# A three-helix minibinder against a bacterial DUF3788 protein

The binder covered a stretch of β-sheet and its flanking loops on a bacterial DUF3788 domain-containing protein. This surface offered aromatic rings and small nonpolar side chains, bordered by lysines and arginines. A prediction model supplied every structure and binding outcome described here; none was measured.

Target sequence: MDDISIFPDKLAKPEQKDLIATLGTSYELWTQIEKIVMGKYPAGLSEWNYPGKKYGWSYRIKDKKRAIIYFLPRNKYFKVAFVFGQKATDEIMESTISADIKSELEQATKYAEGRGIRIDVNSSSILPDVRQLIDIKLKY

Starting binder: DVFEPEVVELYKKYFPRHWRYLEDLLARHAASTSARERRRLEREIDQLEFFLSLLWGSAADKEARRRQ

This is the structural model for those sequences.
Amino acid sequence: MDDISIFPDKLAKPEQKDLIATLGTSYELWTQIEKIVMGKYPAGLSEWNYPGKKYGWSYRIKDKKRAIIYFLPRNKYFKVAFVFGQKATDEIMESTISADIKSELEQATKYAEGRGIRIDVNSSSILPDVRQLIDIKLKY
Amino acid sequence: DVFEPEVVELYKKYFPRHWRYLEDLLARHAASTSARERRRLEREIDQLEFFLSLLWGSAADKEARRRQ
Repeated sequence: MDDISIFPDKLAKPEQKDLIATLGTSYELWTQIEKIVMGKYPAGLSEWNYPGKKYGWSYRIKDKKRAIIYFLPRNKYFKVAFVFGQKATDEIMESTISADIKSELEQATKYAEGRGIRIDVNSSSILPDVRQLIDIKLKY
Repeated sequence: DVFEPEVVELYKKYFPRHWRYLEDLLARHAASTSARERRRLEREIDQLEFFLSLLWGSAADKEARRRQ
């Protein structure tokens, strides 16, 4: 499965205009999720990172210690990613979050830092789950 | 080729067990002649590389703090 950012060039860090053009109507979903995070954690800091050619540019909102959420831009949609430790994982599994997200979390390899998952955001229907995931991330 | 050289150096410094595991998976993939095993290893490599791509920011944060 191709998991590269729509912004693959290290020398072309994305600007807001690039994001709007690339995401189209999904840009509204991106800003809504940003507002959810910043409303719950106003001290949050945002930044673009370029780990390498395979992944391209990705966006994250973080505190001083860790990322809260990652945004992975695609063509006309995006993904959000999280890393969850075991306590957060257990709470997610007992929640009303959708079975598809729970399945991805169960299948994710567990590392010392936790489990990494990706969630496609291509409609507003996923926003209640994303809001819950943000709440759980901020709790632990 | 997957990660920038400066990123690889920080993974080696702050996440050495993860980096060694990736090296092991890559070596096993290169040595394998089974198409089925190679596909399984490719999935494991992809998962670990994705996870490392998320850790890049944490490695950069650790490096910045160390320089203070």

The binder's third helix lay across the sheet, while its N-terminal loop met the target loop running from Tyr50 to Tyr55. Each mutant was made from the best design so far, the incumbent, and compared with it.

## E4D+L54W+G57Q

Binder Glu4 paired with target Lys10, Leu54 rested on target Tyr70, Ala81 and Val83, and the Gly57 backbone hydrogen-bonded to target Arg60. The mutant was predicted to perform far worse than the incumbent. Asp4 kept the salt bridge and Gln57 bonded to Arg60. Trp54 reached additional residues, but binder Phe51 lost target Gly116, suggesting that the bulky indole may have displaced the helix.

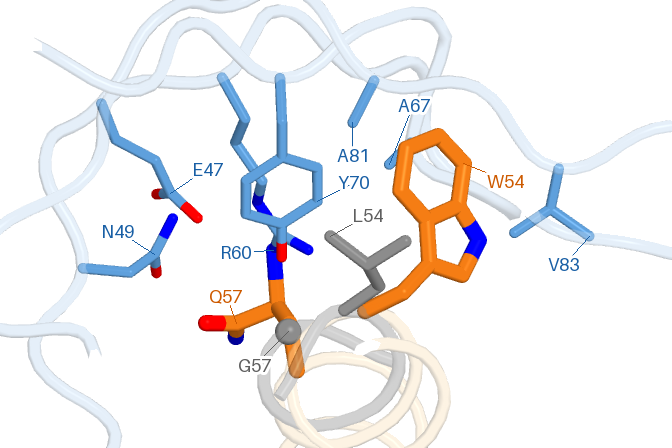
L54W and G57Q near target Arg60, Tyr70, Ala81 and Val83, with old side chains gray, new ones orange and target residues blue. The close-ups each come from a single predicted structure, whose polar contacts are dashed; a bond that most other predictions lack is treated as absent in the text.

## E4S+S53I+G57D

Besides Glu4 and Gly57, this mutant altered Ser53, which lay against target Pro51 and Tyr55. Predicted engagement of the target waned. Ile53 kept those neighbors and Asp57 paired with Arg60, but Ser4 gave up Lys10 and Tyr50, a loss that may have outweighed the gain.

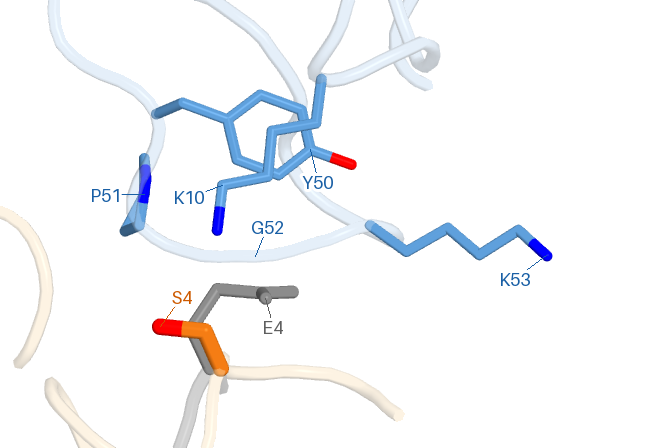
E4S near target Lys10, Tyr50 and Pro51.

## E49D+F50H

Binder Glu49 paired with target Lys54, and Phe50 lay against target Tyr55, Gly116 and Arg118. This pair of changes greatly worsened modelled binding. Asp49 preserved its contacts, while His50 hydrogen-bonded to Arg118 but left Gly116. A smaller, polar ring probably covered this patch less well.

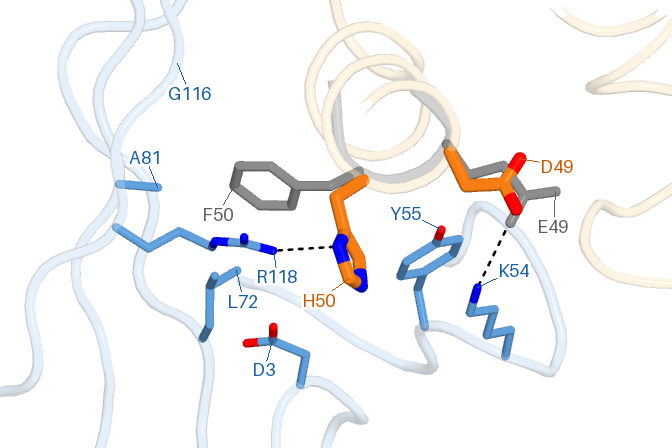
F50H and E49D near target Lys54, Tyr55, Gly116 and Arg118.

## E4I+G57D

The changes again fell on Glu4, partner of target Lys10, and Gly57, beside target Arg60. For this binder, they hindered predicted binding. Ile4 retained packing without the salt bridge, and Asp57 paired with Arg60. As before, either the lost charge or the replaced glycine could have been responsible.

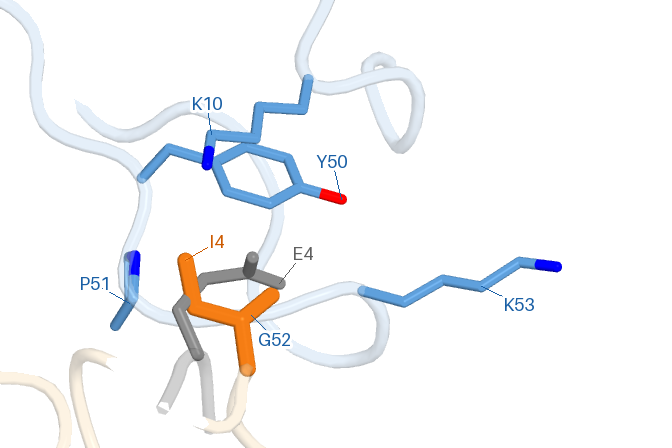
E4I near target Lys10, Tyr50 and Pro51.

## E4N+F50Y+F51M

Alongside Glu4 and Phe50, this mutant replaced Phe51, which touched target Val83, Tyr111, Glu113, Gly114 and Gly116. It performed worse than the incumbent in the prediction. Asn4 lost Lys10, the binder's Tyr50 packed only on Arg118, and Met51 kept only Val83 and Tyr111. Thinner packing plausibly contributed.

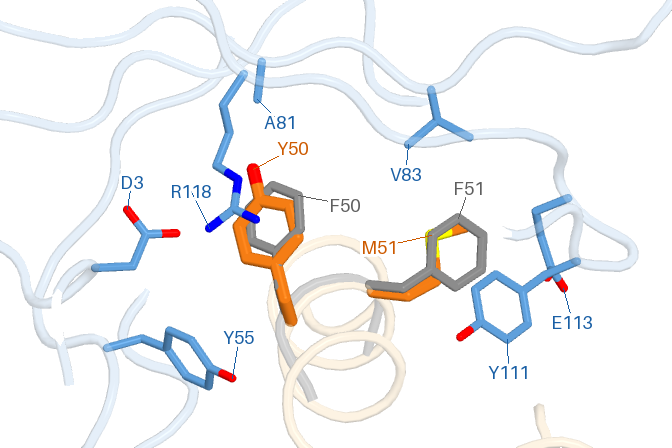
F50Y and F51M near target Tyr55, Val83, Tyr111 and Arg118.

## L48D+L54F

Binder Leu48 leaned on target Tyr111, and Leu54 sat over target Ala81 and Val83. Computed engagement fell sharply. Asp48 added a hydrogen bond to Tyr111 and Phe54 kept the leucine's partners, so the contacts did not explain the fall. Burying a carboxylate or crowding in a ring may have been costly.

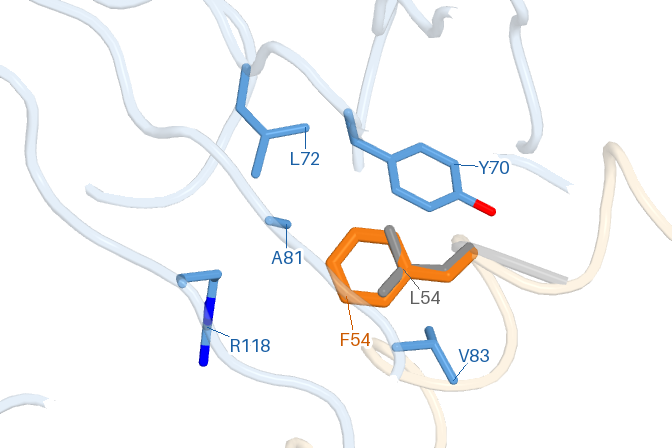
L54F near target Tyr70, Ala81 and Val83.

## L48W+F50L

Leu48 touched target Tyr111, while Phe50 spanned target Tyr55 and Arg118. These changes made predicted binding much worse, and the model could not place the binder reliably. Excess bulk at 48 or the missing ring at 50 were possible causes.

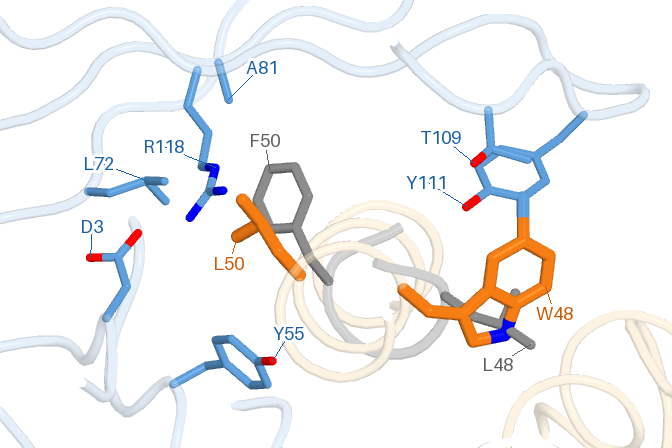
F50L and L48W near target Tyr55, Tyr111 and Arg118.

## H18P+Y21H+W56E

Binder His18 contacted target Tyr111 and Glu113, Tyr21 had no lasting partner, and Trp56 lay on target Asn49 and Pro51. Together the changes helped predicted binding, and the mutant became the incumbent. Pro18 packed against Tyr111, His21 hydrogen-bonded to it, and Glu56 kept Pro51. Binder Asp46 also gained a salt bridge to target Arg118. A better fit around Tyr111 may have helped, although no change was isolated.

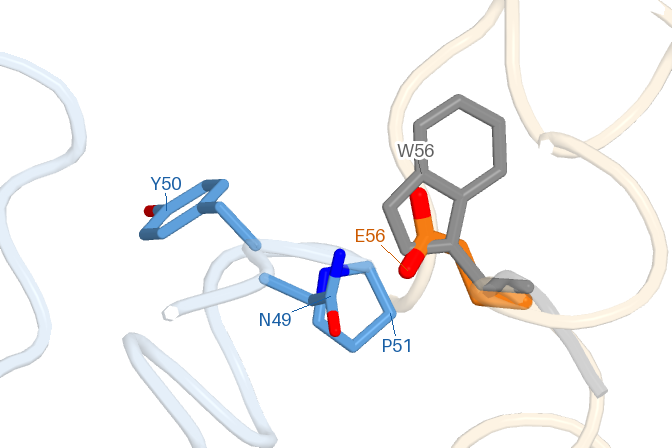
W56E near target Asn49, Tyr50 and Pro51.

## F15K+L48N

In the incumbent, Phe15 touched target Glu113 and Leu48 still met target Tyr111. The mutant was predicted to perform far worse. Lys15 found no stable partner, Asn48 traded packing for a hydrogen bond to Tyr111, and binder Asp61 lost target Arg60. As with aspartate, a polar group at 48 may not have repaid the cost of shedding water.

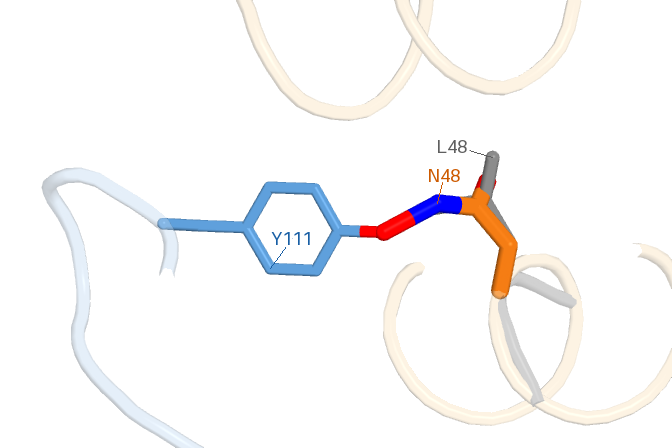
L48N beside target Tyr111.

## E56Q+G57S+D61F

Binder Glu56 touched target Pro51, Gly57 grazed target Asn49 and Arg60, and Asp61 paired with target Arg60 and Lys62. Modelled engagement weakened. Gln56 and Ser57 gained hydrogen bonds to Asn49 and Arg60 respectively, but Phe61 merely rested on target Lys65. Removing acids from this basic edge was a likely cause.

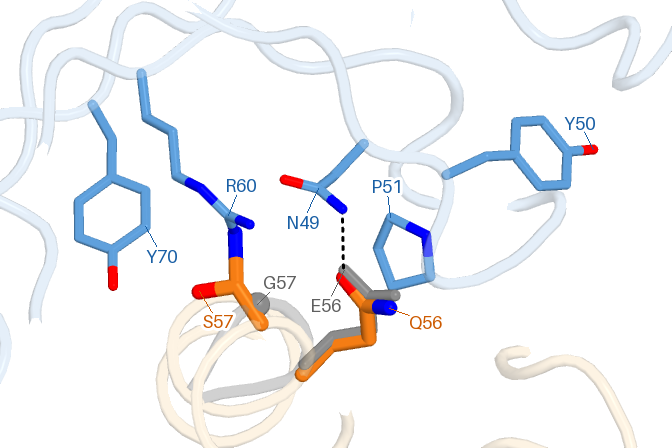
E56Q and G57S near target Asn49, Pro51 and Arg60.

## F50V+F51Y

The adjacent binder phenylalanines now covered target Tyr55, Ala81, Val83, Tyr111 and the stretch from Gly114 to Arg118. Replacing them greatly worsened predicted binding. Val50 kept only Tyr55 and Arg118, and Tyr51 only Val83 and Tyr111. Target glycines leave the backbone open to a flat ring, a fit that valine probably could not supply and a hydroxyl may have disturbed.

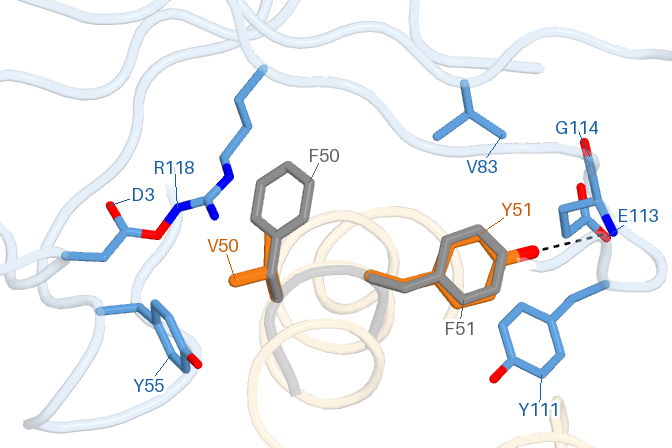
F51Y and F50V near target Tyr55, Val83, Tyr111 and Arg118.

## A35P+E56W

Ala35, early in the binder's third helix, made no steady contact, and Glu56 touched target Pro51. The changes severely hindered computed binding. Pro35 stayed off the target and Trp56 regained Asn49, so the contacts offered no explanation. Proline may have altered the helix, or the glutamate may have been missed.

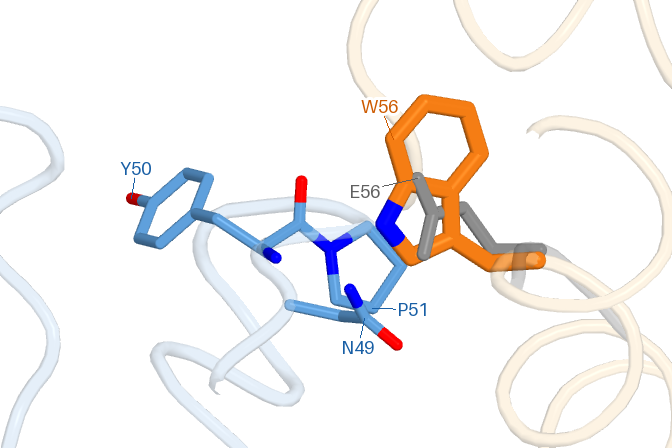
E56W near target Asn49, Tyr50 and Pro51.

## L54R+L55I

Binder Leu54 occupied the patch formed by target Tyr70, Ala81 and Val83, and Leu55 touched target Glu113. The mutant performed far worse in the prediction, with no dependable bound arrangement. Arginine would have brought a long, charged side chain into a nonpolar site near target Arg60, though β-branched Ile55 could also have contributed.

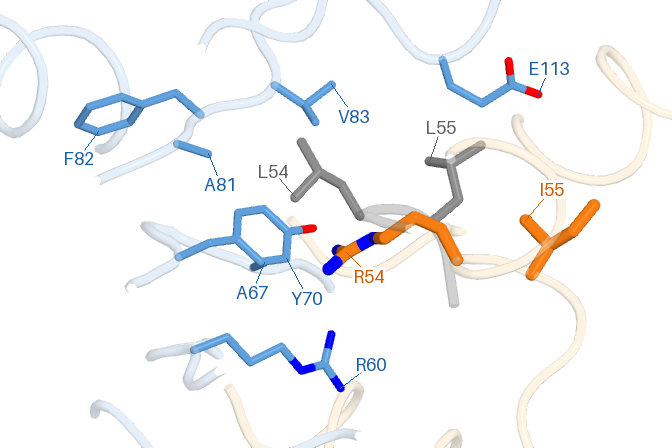
L54R and L55I, overlaid on the incumbent's pose, near target Arg60, Tyr70, Val83 and Glu113.

## K13R+R17E

Neither Lys13 nor Arg17 of the binder held a steady target contact. Predicted engagement intensified, and this mutant became the incumbent. Arg13 remained off the target, while Glu17 packed against Tyr111 despite the nearby like charge of target Glu113. That packing, or reduced positive charge facing a largely basic surface, may have helped.

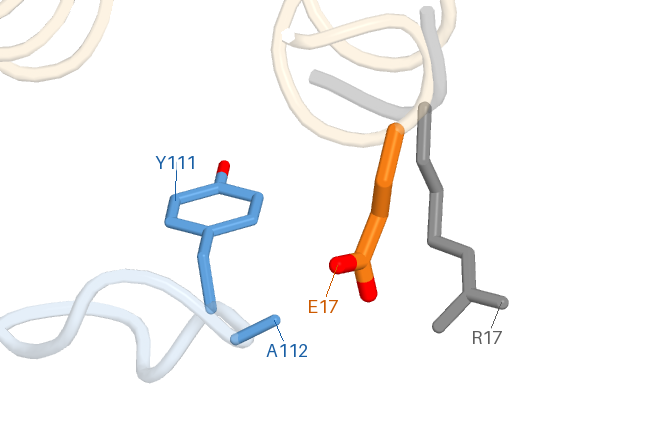
R17E near target Tyr111 and Ala112.

## E6I+V7L

In the binder's first helix, Glu6 paired with target Lys10 and Val7 touched target Pro51. These changes left modelled binding much worse and the binder's position uncertain. Isoleucine could not form the salt bridge, and leucine may have been too long for the space beside Pro51.

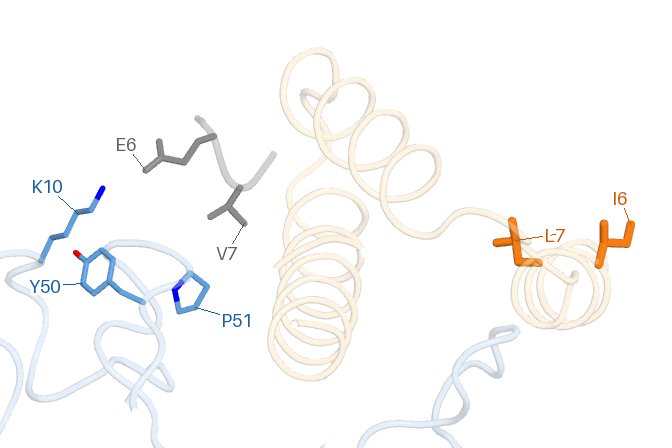
V7L and E6I, overlaid on the incumbent's pose, near target Lys10, Tyr50 and Pro51.

## V2F+E56Y+S58D

Binder Val2 lay on target Lys54 and Tyr55, Glu56 touched target Pro51, and Ser58 brushed target Arg60. The combination was about neutral for predicted binding and was not kept. Tyr56 spread over target Asn49, Tyr50 and Pro51, and Asp58 paired with Arg60, but Phe2 lost Tyr55 and binder Ser53 lost Pro51. Gains and losses may have cancelled.

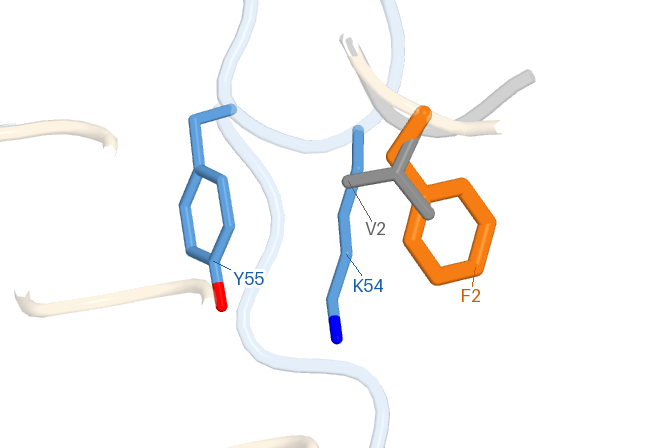
V2F near target Lys54 and Tyr55.

## F15N+E17R+H21R

Binder Phe15 touched target Glu113, while Glu17 and His21 met target Tyr111. The mutant was predicted to perform on par with the incumbent, which stayed. Asn15 hydrogen-bonded to Glu113, Arg17 lost contact and Arg21 only skimmed Tyr111. Either the new bond compensated, or these peripheral contacts mattered less than the earlier gains implied.

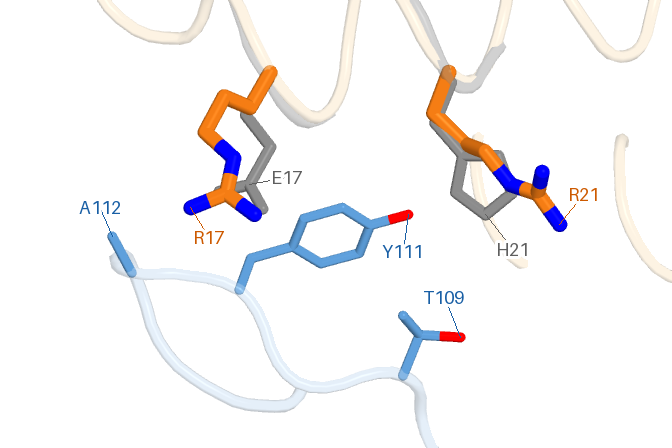
H21R and E17R near target Thr109, Tyr111 and Ala112.

## D1Q+L48A

Binder Asp1 lay at the fringe of target Lys53, and Leu48 packed against target Tyr111. Predicted engagement strengthened, and both changes were kept. Gln1 and Ala48 made only glancing contacts, but binder Glu17 gained a hydrogen bond to the backbone of target Ala112, and Phe51 regained target Glu113. A small nonpolar residue at 48 may have let that loop settle closer, although Gln1's share was not separated.

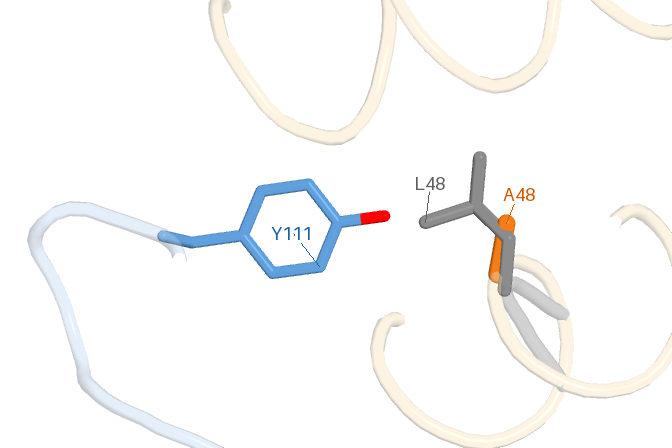
L48A beside target Tyr111.

## What the target favored

The best design carried D1Q+K13R+R17E+H18P+Y21H+L48A+W56E. It was predicted to bind far better than the starting design, with a confidently modelled interface.

Final binder: QVFEPEVVELYKRYFPEPWRHLEDLLARHAASTSARERRRLEREIDQAEFFLSLLEGSAADKEARRRQ

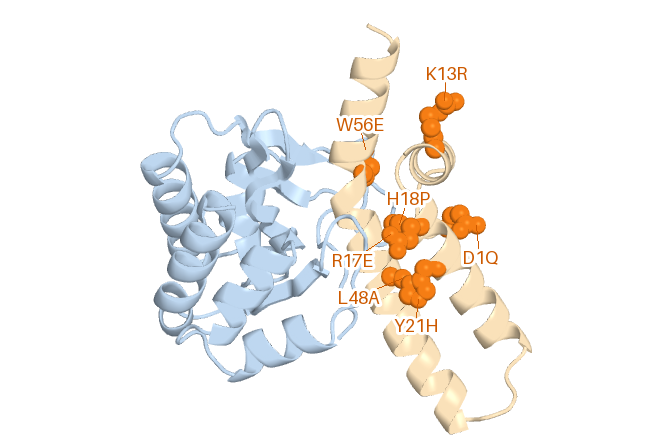
The final complex, with the target pale blue, the binder pale orange and side chains that differ from the start as orange spheres.

The predictions favored a nonpolar center on the third helix: Phe50 and Phe51 over the target strand around Gly116, and Leu54 on target Tyr70, Ala81 and Val83. Every mutant altering these positions fared worse, though always with accompanying changes. Around this center they favored binder acids facing target bases: Glu4 and Glu6 at Lys10, Asp46 and Glu49 at Lys54, Asp46 also at Arg118, and Asp61 at Arg60 and Lys62. The best design also retained compact Val7 beside target Pro51, and Gly57 beside target Arg60.

Near target Tyr111, the predictions favored alanine at binder position 48, with Glu17, Pro18 and His21 around the ring, though 17 and 21 appeared replaceable. They argued against polar or very bulky residues at 48, larger or charged ones at 54, and trading central packing or established salt bridges for extra hydrogen bonds.